# Reshaping a minibinder interface, side chain by side chain

The target was a pyridoxamine 5'-phosphate oxidase family protein from a Candidatus Saccharibacteria bacterium.

Target sequence: MTHATSLTPGTHAPLRDRQKRILGFLQEQHIGVLSTVTPDGNPHGAVVYYTIDDTFDIHILTKTGTRKYDNMVHNSHVTLTVCRSETQTTAQVTGIAAERSGRNDINQVASDIATKTRHNADDGLPPIMKLQAGTFTTFRIKPVQIRMAIYARPVPGNYDEIFDSIESFDLSAQN

Starting binder sequence: DNEDDNVELLMKAIWVLHHTDDPEDKKILEEAIEAYKKGDYELMQKLLKKFVKRNPGFSIFFFK

Here is the predicted structure of the unmutated complex.
Amino acid sequence: MTHATSLTPGTHAPLRDRQKRILGFLQEQHIGVLSTVTPDGNPHGAVVYYTIDDTFDIHILTKTGTRKYDNMVHNSHVTLTVCRSETQTTAQVTGIAAERSGRNDINQVASDIATKTRHNADDGLPPIMKLQAGTFTTFRIKPVQIRMAIYARPVPGNYDEIFDSIESFDLSAQN
Amino acid sequence: DNEDDNVELLMKAIWVLHHTDDPEDKKILEEAIEAYKKGDYELMQKLLKKFVKRNPGFSIFFFK
Repeated sequence: MTHATSLTPGTHAPLRDRQKRILGFLQEQHIGVLSTVTPDGNPHGAVVYYTIDDTFDIHILTKTGTRKYDNMVHNSHVTLTVCRSETQTTAQVTGIAAERSGRNDINQVASDIATKTRHNADDGLPPIMKLQAGTFTTFRIKPVQIRMAIYARPVPGNYDEIFDSIESFDLSAQN
Repeated sequence: DNEDDNVELLMKAIWVLHHTDDPEDKKILEEAIEAYKKGDYELMQKLLKKFVKRNPGFSIFFFK
């Protein structure tokens, strides 16, 4: 009974420490599932390469004429979900996507993706590159909320604790 | 000088790197990716042609 306060879900750690842990996780991963909304209001999911900077802005590389491109142009509300099963960790970034189509934007995002992927060749399947109509572009996802959860491994007597920790913060409130 | 073509080659090289186990092929692809990061697109293309020589089935994938 006395263990209940050592690792409680929520925001008990200082904000700066929570930000460091979440940023560290998102910087170590290189792919995630981008959730977008179709013009008809339906969900759509796509595996994407992403990068994240120290302000938590996320950048993705895509092509014009794809479904995720059209969806984000129509509805800028997105969620990026990033998982690593080895550490039982899931992060979810909810934010607003805006197209950044300058040549310097495209080259920088491509270079950043190249840097990230050299560190983790075994970490699941990357997005399938297909030749499609359209040109390269990027989207900058300005985060509104980020949540990271680390799932507890089941132990006898601790069945009700699903998570080792849940950490989150709102970025829109800090602007 | 087609900047979109170089981005395409980069993304394809990254994809192939994740799916190759041969240490020499990994090294060639890693060097090609590094060349892109340095802005040496001619070297990147040269290294990818070296990879295709070793793996002819990738010729159309990289070079139309």

All structures and binding effects were predicted from modelled interfaces, and none was measured.

## The target surface from Arg103 to Arg118

Once E3L+I14L was introduced into the binder's helix 1, the predicted interaction strengthened. Glu3 had formed a salt bridge with target Arg103, whereas Leu3 lay against both that arginine and target Ile106. Ile14 had touched target Tyr49, Ala114 and Thr117, of which Leu14 kept only Ala114.

Elsewhere, binder Asp4 and Glu8 lost salt bridges, Met11 shifted from target Tyr49 to Ala110, and Leu17 reached target Arg118. Better nonpolar packing may have outweighed the lost charge pairs, though neither replacement could be credited alone. This mutant became the current lead.

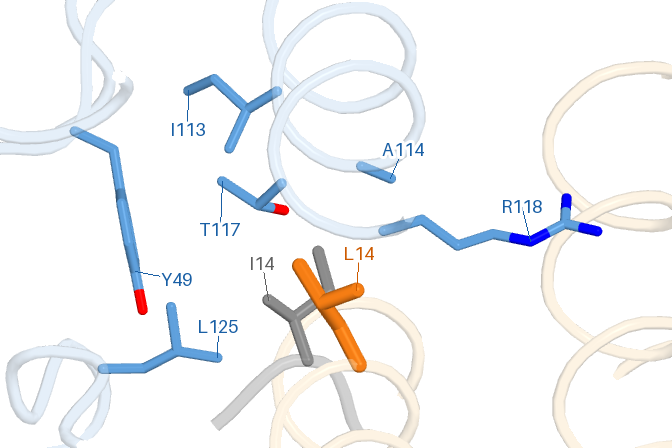
I14L is shown near target Tyr49, Ala114 and Thr117, with the old side chain in gray, the new one in orange and target residues in blue. These views use one predicted model apiece and draw its polar contacts as dashes; the text goes by what most predictions agree on, which may be fewer bonds.

Carrying E30D in helix 2, the binder was predicted to bind better than the current lead. Glu30 had made no lasting contact with the target, but Asp30 formed a salt bridge with target Arg118. The charge was unchanged, so the shorter side chain probably held its carboxylate in a better place. The replacement was kept.

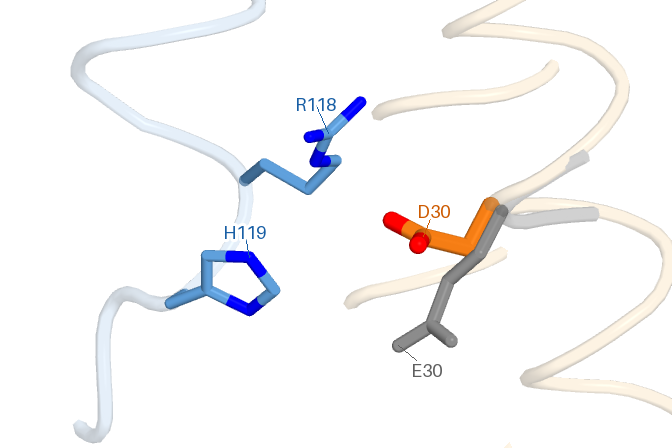
E30D is shown beside target Arg118 and His119.

## Helix 2 and the start of helix 1

Scoring of I33K+Y36I+K37S placed its predicted binding far below that of the current lead. In helix 2, Ile33 had leaned on target Arg118, Tyr36 had hydrogen-bonded to target Asn107 and covered Ala110, and Lys37 had touched target Ser111 and hydrogen-bonded to Thr115. The mutant could not be placed reliably on the target and was dropped. A new positive charge near the arginine and the loss of hydrogen bonds were both plausible causes.

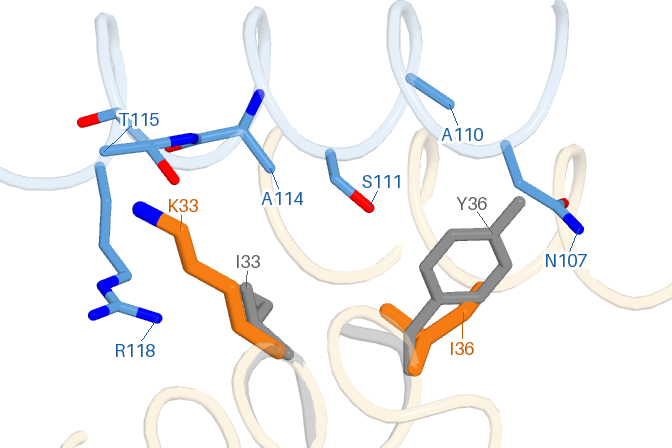
I33K and Y36I are laid onto the earlier design's pose, near target Asn107, Ala110 and Arg118.

Following D4N+E8P, predicted binding was greatly reduced. Binder Asp4 had rested against target Thr135 and Phe136 and hydrogen-bonded to the latter's backbone, while Glu8 had only grazed target Lys63, Met129 and Phe136. No dependable bound arrangement emerged, and the pair was discarded. Proline may have distorted helix 1, and asparagine may have been a poorer hydrogen-bond acceptor, but these effects could not be separated.

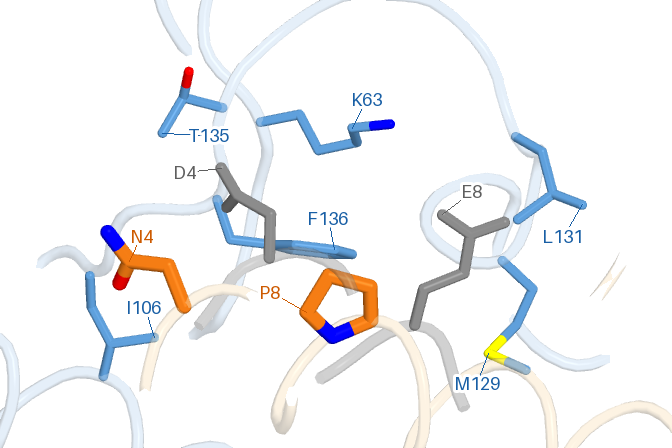
D4N and E8P are shown with target Lys63, Met129, Thr135 and Phe136.

The takeaway for E8I was that predicted binding deteriorated sharply. The binder's position became uncertain, which the light contacts of Glu8 did not explain. Isoleucine removes the charge near target Lys63 and branches close to the helical backbone, and either change could have mattered. Glu8 stayed.

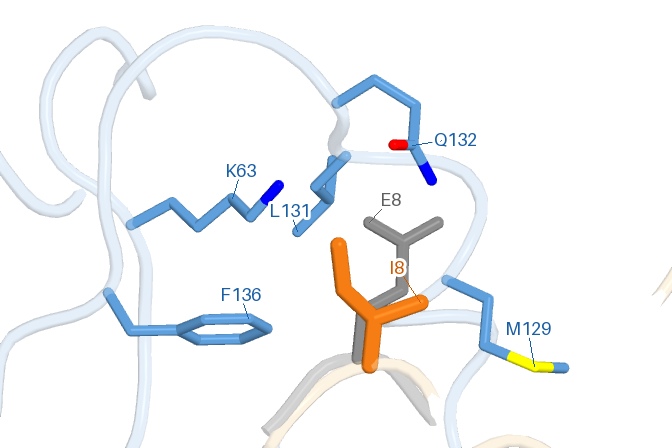
E8I is shown near target Lys63, Met129 and Phe136.

With H18N+E34Y+K37R introduced, the modelled interaction weakened. Binder His18 had hydrogen-bonded to the backbone of target Thr117 and nestled against Arg118, Asn120 and Leu125, but the smaller Asn18 only skimmed that region. Tyr34 lost the salt bridge from Glu34 to target Arg118, and Arg37 merely brushed target Ser111 and Thr115. Since all three sites loosened, any could have contributed, and none of the replacements was kept.

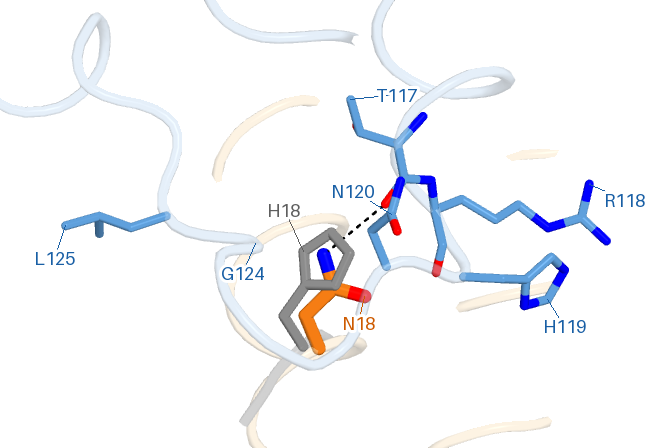
H18N is shown beside target Thr117, Arg118, Asn120 and Leu125.

Carrying D4L+Y36E, the binder was expected to bind far worse than the current lead. It had no trustworthy pose and was set aside. A leucine side chain cannot reproduce the hydrogen bond from Asp4 to target Phe136, and glutamate put a charge where the Tyr36 ring had covered target Ala110. Either change might have been costly.

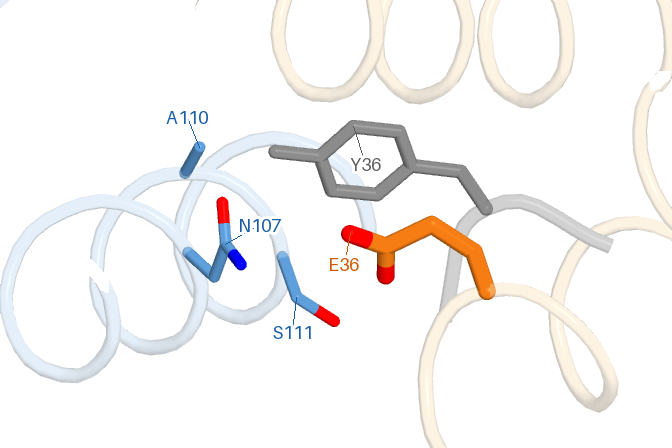
Y36E is shown with target Asn107, Ala110 and Ser111.

Scoring of Y36S put it far below the current lead in predicted binding. This single replacement was enough to leave the binding mode unresolved. Serine retains a hydroxyl but was probably too short to reach target Asn107 or cover Ala110. A need for tyrosine's ring and reach would also fit the mutants containing isoleucine or glutamate here. Tyr36 was retained.

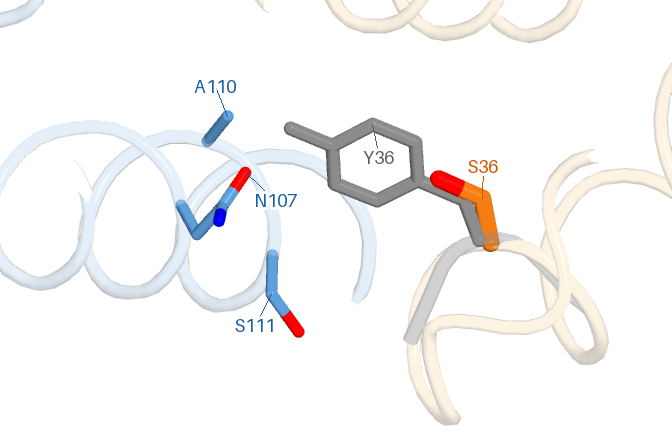
Y36S is shown with target Asn107, Ala110 and Ser111.

Following V7T, computed binding fell steeply. Binder Val7 had sat against target Phe136, and the mutant found no convincing placement. Threonine has nearly the shape of valine but exchanges a methyl for a hydroxyl, which suggested that a polar group was unwelcome beside this aromatic ring. Val7 remained.

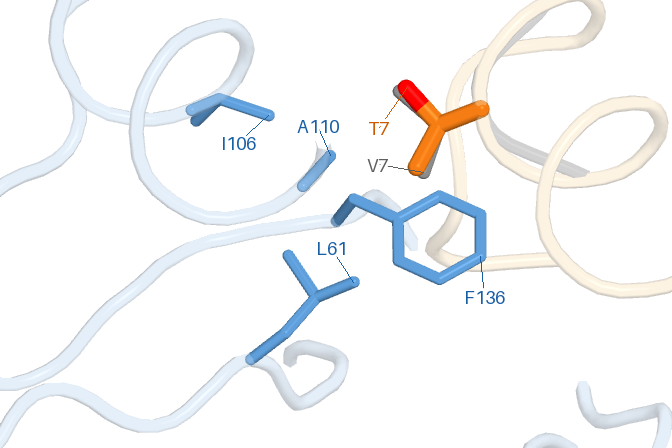
V7T is laid onto the earlier design's pose, among target Leu61, Ile106, Ala110 and Phe136.

## Along the face of helix 1

For L17I, the takeaway was that predicted binding improved. Both the old leucine and the new isoleucine lay against target Arg118. Meanwhile, binder Met11 lost contact with target Ile128, and Ile33 and Glu34 lost their packing and salt bridge, respectively, with target Arg118. The contacts did not explain the gain, but this mutant became the current lead.

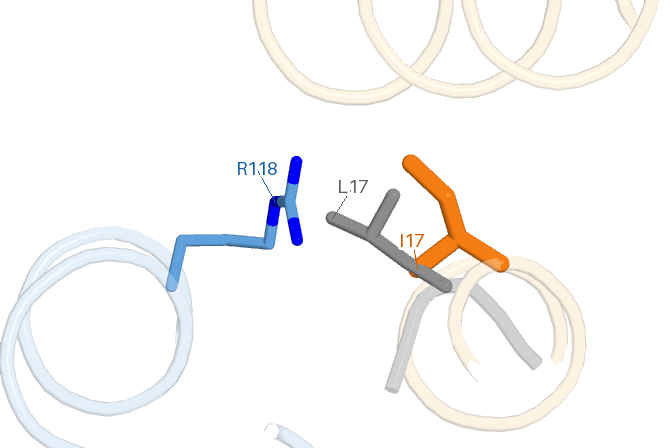
L17I is shown next to target Arg118.

Once L14Y was introduced, the predicted interaction weakened greatly. Binder Leu14 had fitted against target Ala114 and Arg118, whereas the tyrosine mutant could not be positioned with confidence. Its long, rigid side chain and polar tip may have been hard to accommodate, and it was not adopted.

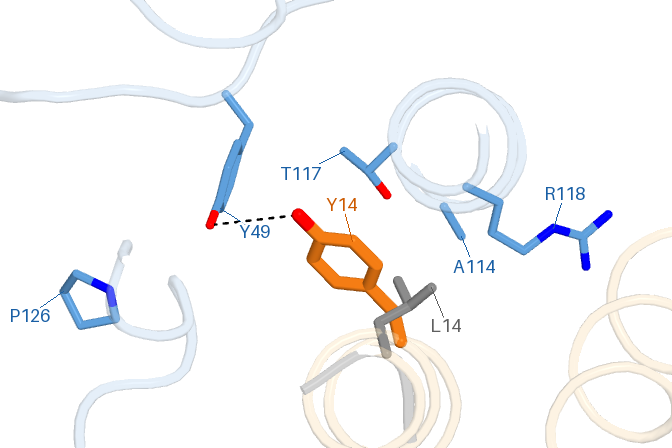
L14Y is shown among target Tyr49, Ala114, Thr117 and Arg118.

Carrying L3V, the binder was predicted to bind much like the current lead. Val3 touched target Arg103 and Ile106 just as Leu3 had, and binder Val7 gained contact with target Ala110. A smaller nonpolar side chain seemed sufficient at this end of the helix, but with no clear advantage, Leu3 stayed.

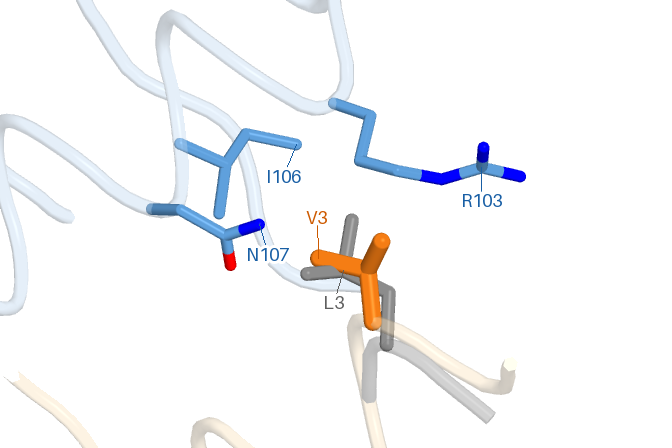
L3V is shown near target Arg103, Ile106 and Asn107.

Scoring of L14D placed its expected binding far below that of the current lead. No reliable complex remained to inspect. Aspartate offers less nonpolar surface to target Ala114 than leucine, and the cost of burying its charge probably exceeded any attraction to target Arg118. The replacement was rejected.

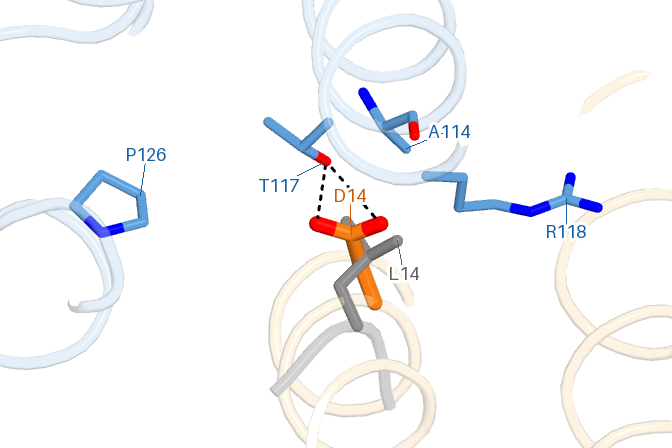
L14D is shown with target Ala114, Thr117 and Arg118.

Following L10N, predicted binding was much reduced. Binder Leu10 had covered target Ala110 and Ala114, and without it the pose was uncertain. Alanine methyl groups offer an amide no hydrogen-bond partner, so asparagine was probably a poor match for this patch. Leu10 was kept.

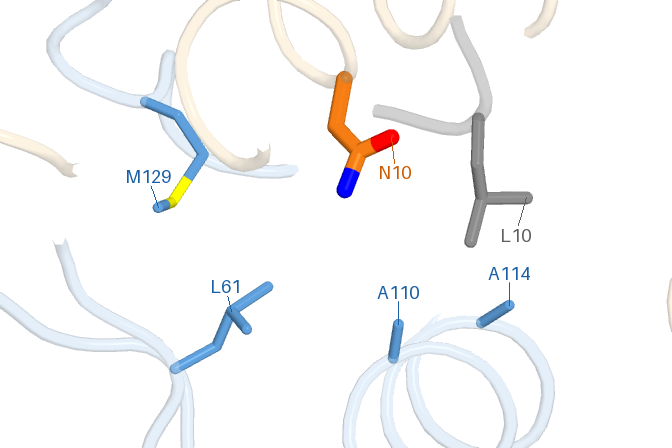
L10N is laid onto the earlier design's pose, near target Leu61, Ala110, Ala114 and Met129.

The takeaway for L14F was that modelled binding deteriorated. Phe14 kept leucine's contact with target Ala114 and traded Arg118 for Tyr49, Ile113 and Thr117. Binder Glu34 regained its salt bridge, but Tyr36 lost contact with target Ala110, and Lys37 with target Ser111 and Thr115. The ring may have gained its own contacts at the expense of helix 2, and the current lead stood.

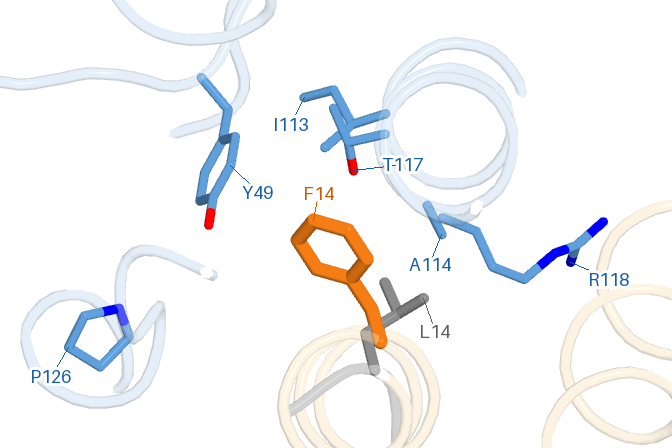
L14F is shown among target Tyr49, Ile113, Ala114 and Thr117.

## Around target Ser111 and Ala114

Once K37I+Y41F+F61Y was introduced, the predicted interaction strengthened. Ile37 gave up lysine's hydrogen bond to target Thr115 but lay across Ser111, Ala114 and Arg118. In helix 3, Tyr41 had hydrogen-bonded to target Asn107, which Phe41 only brushed. Position 61 in helix 4 made no persistent target contact before or after.

Binder His18 and Asp30 also gained backbone-mediated hydrogen bonds with target Thr117 and Arg118, respectively, while Ile17 lost contact with that arginine. Exchanging a positive charge near it for a nonpolar side chain may have helped, although K37I was never tested alone. All three replacements were carried forward.

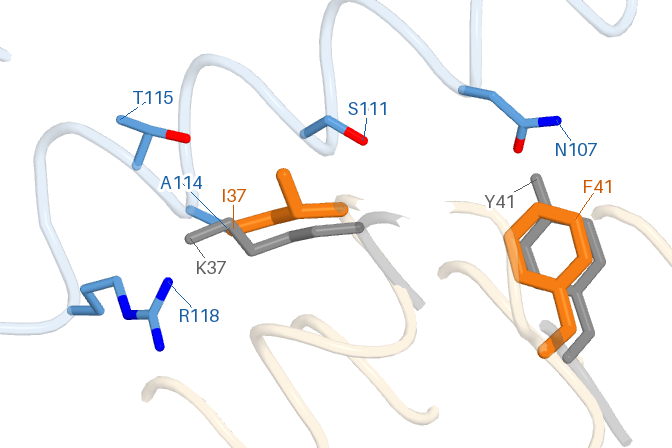
K37I and Y41F are shown with target Asn107, Ser111, Ala114, Thr115 and Arg118.

Carrying L14Y on this new background, the binder was predicted to bind far worse than the current lead. This time the contacts could be read: Tyr14 met target Tyr49, Thr117 and Leu125 in place of Ala114 and Arg118. Binder Asp30 lost its backbone hydrogen bond to target Arg118, and Ile37 lost contact with the same residue. As with phenylalanine, a bulky ring seemed to disturb helix 2, so Leu14 was retained.

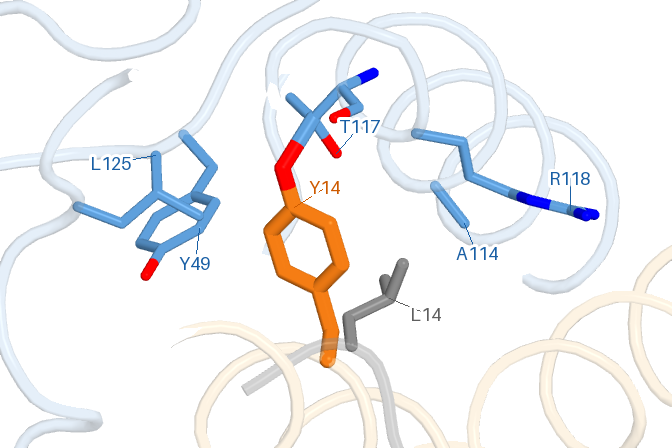
L14Y is shown near target Tyr49, Ala114, Thr117, Arg118 and Leu125.

## The interface as a whole

The best design combined E3L+I14L+L17I+E30D+K37I+Y41F+F61Y. It had a confidently modelled interface and was predicted to bind far better than the starting binder.

Final binder sequence: DNLDDNVELLMKALWVIHHTDDPEDKKILDEAIEAYIKGDFELMQKLLKKFVKRNPGFSIYFFK

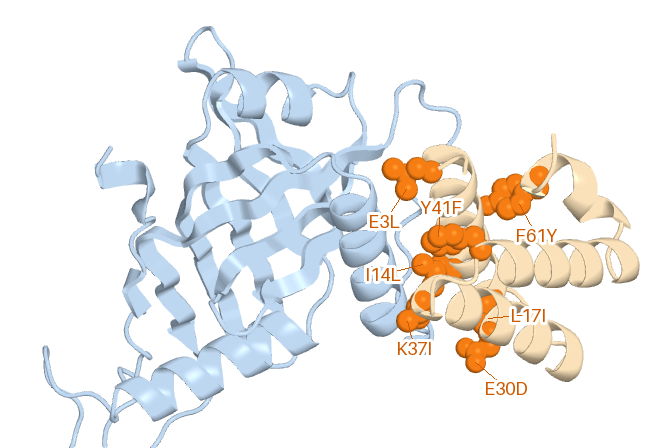
The whole final complex is shown with the target in pale blue, the binder in pale orange and the side chains that differ from the start as orange spheres.

The predictions favored an aliphatic face on binder helix 1: leucine or valine at position 3 against target Ile106, Val7 against target Phe136, Leu10 over target Ala110 and Ala114, and Leu14 against target Ala114 and Arg118. Binder Met11 and Trp15 extended this nonpolar surface but were never varied. Asp4 and His18 flanked it with hydrogen bonds to the target backbone, though neither was replaced alone.

On helix 2, the predictions favored Tyr36, with its hydroxyl at target Asn107 and its ring over Ala110, and a short acidic side chain at position 30 facing target Arg118. In the final model, binder Glu34 also paired with that arginine, while Ile33 and Ile37 lay against it. The changes to avoid were polar side chains at binder positions 7 and 10, a negative charge or an aromatic ring at 14, isoleucine in place of Glu8, and loss of the tyrosine at 36.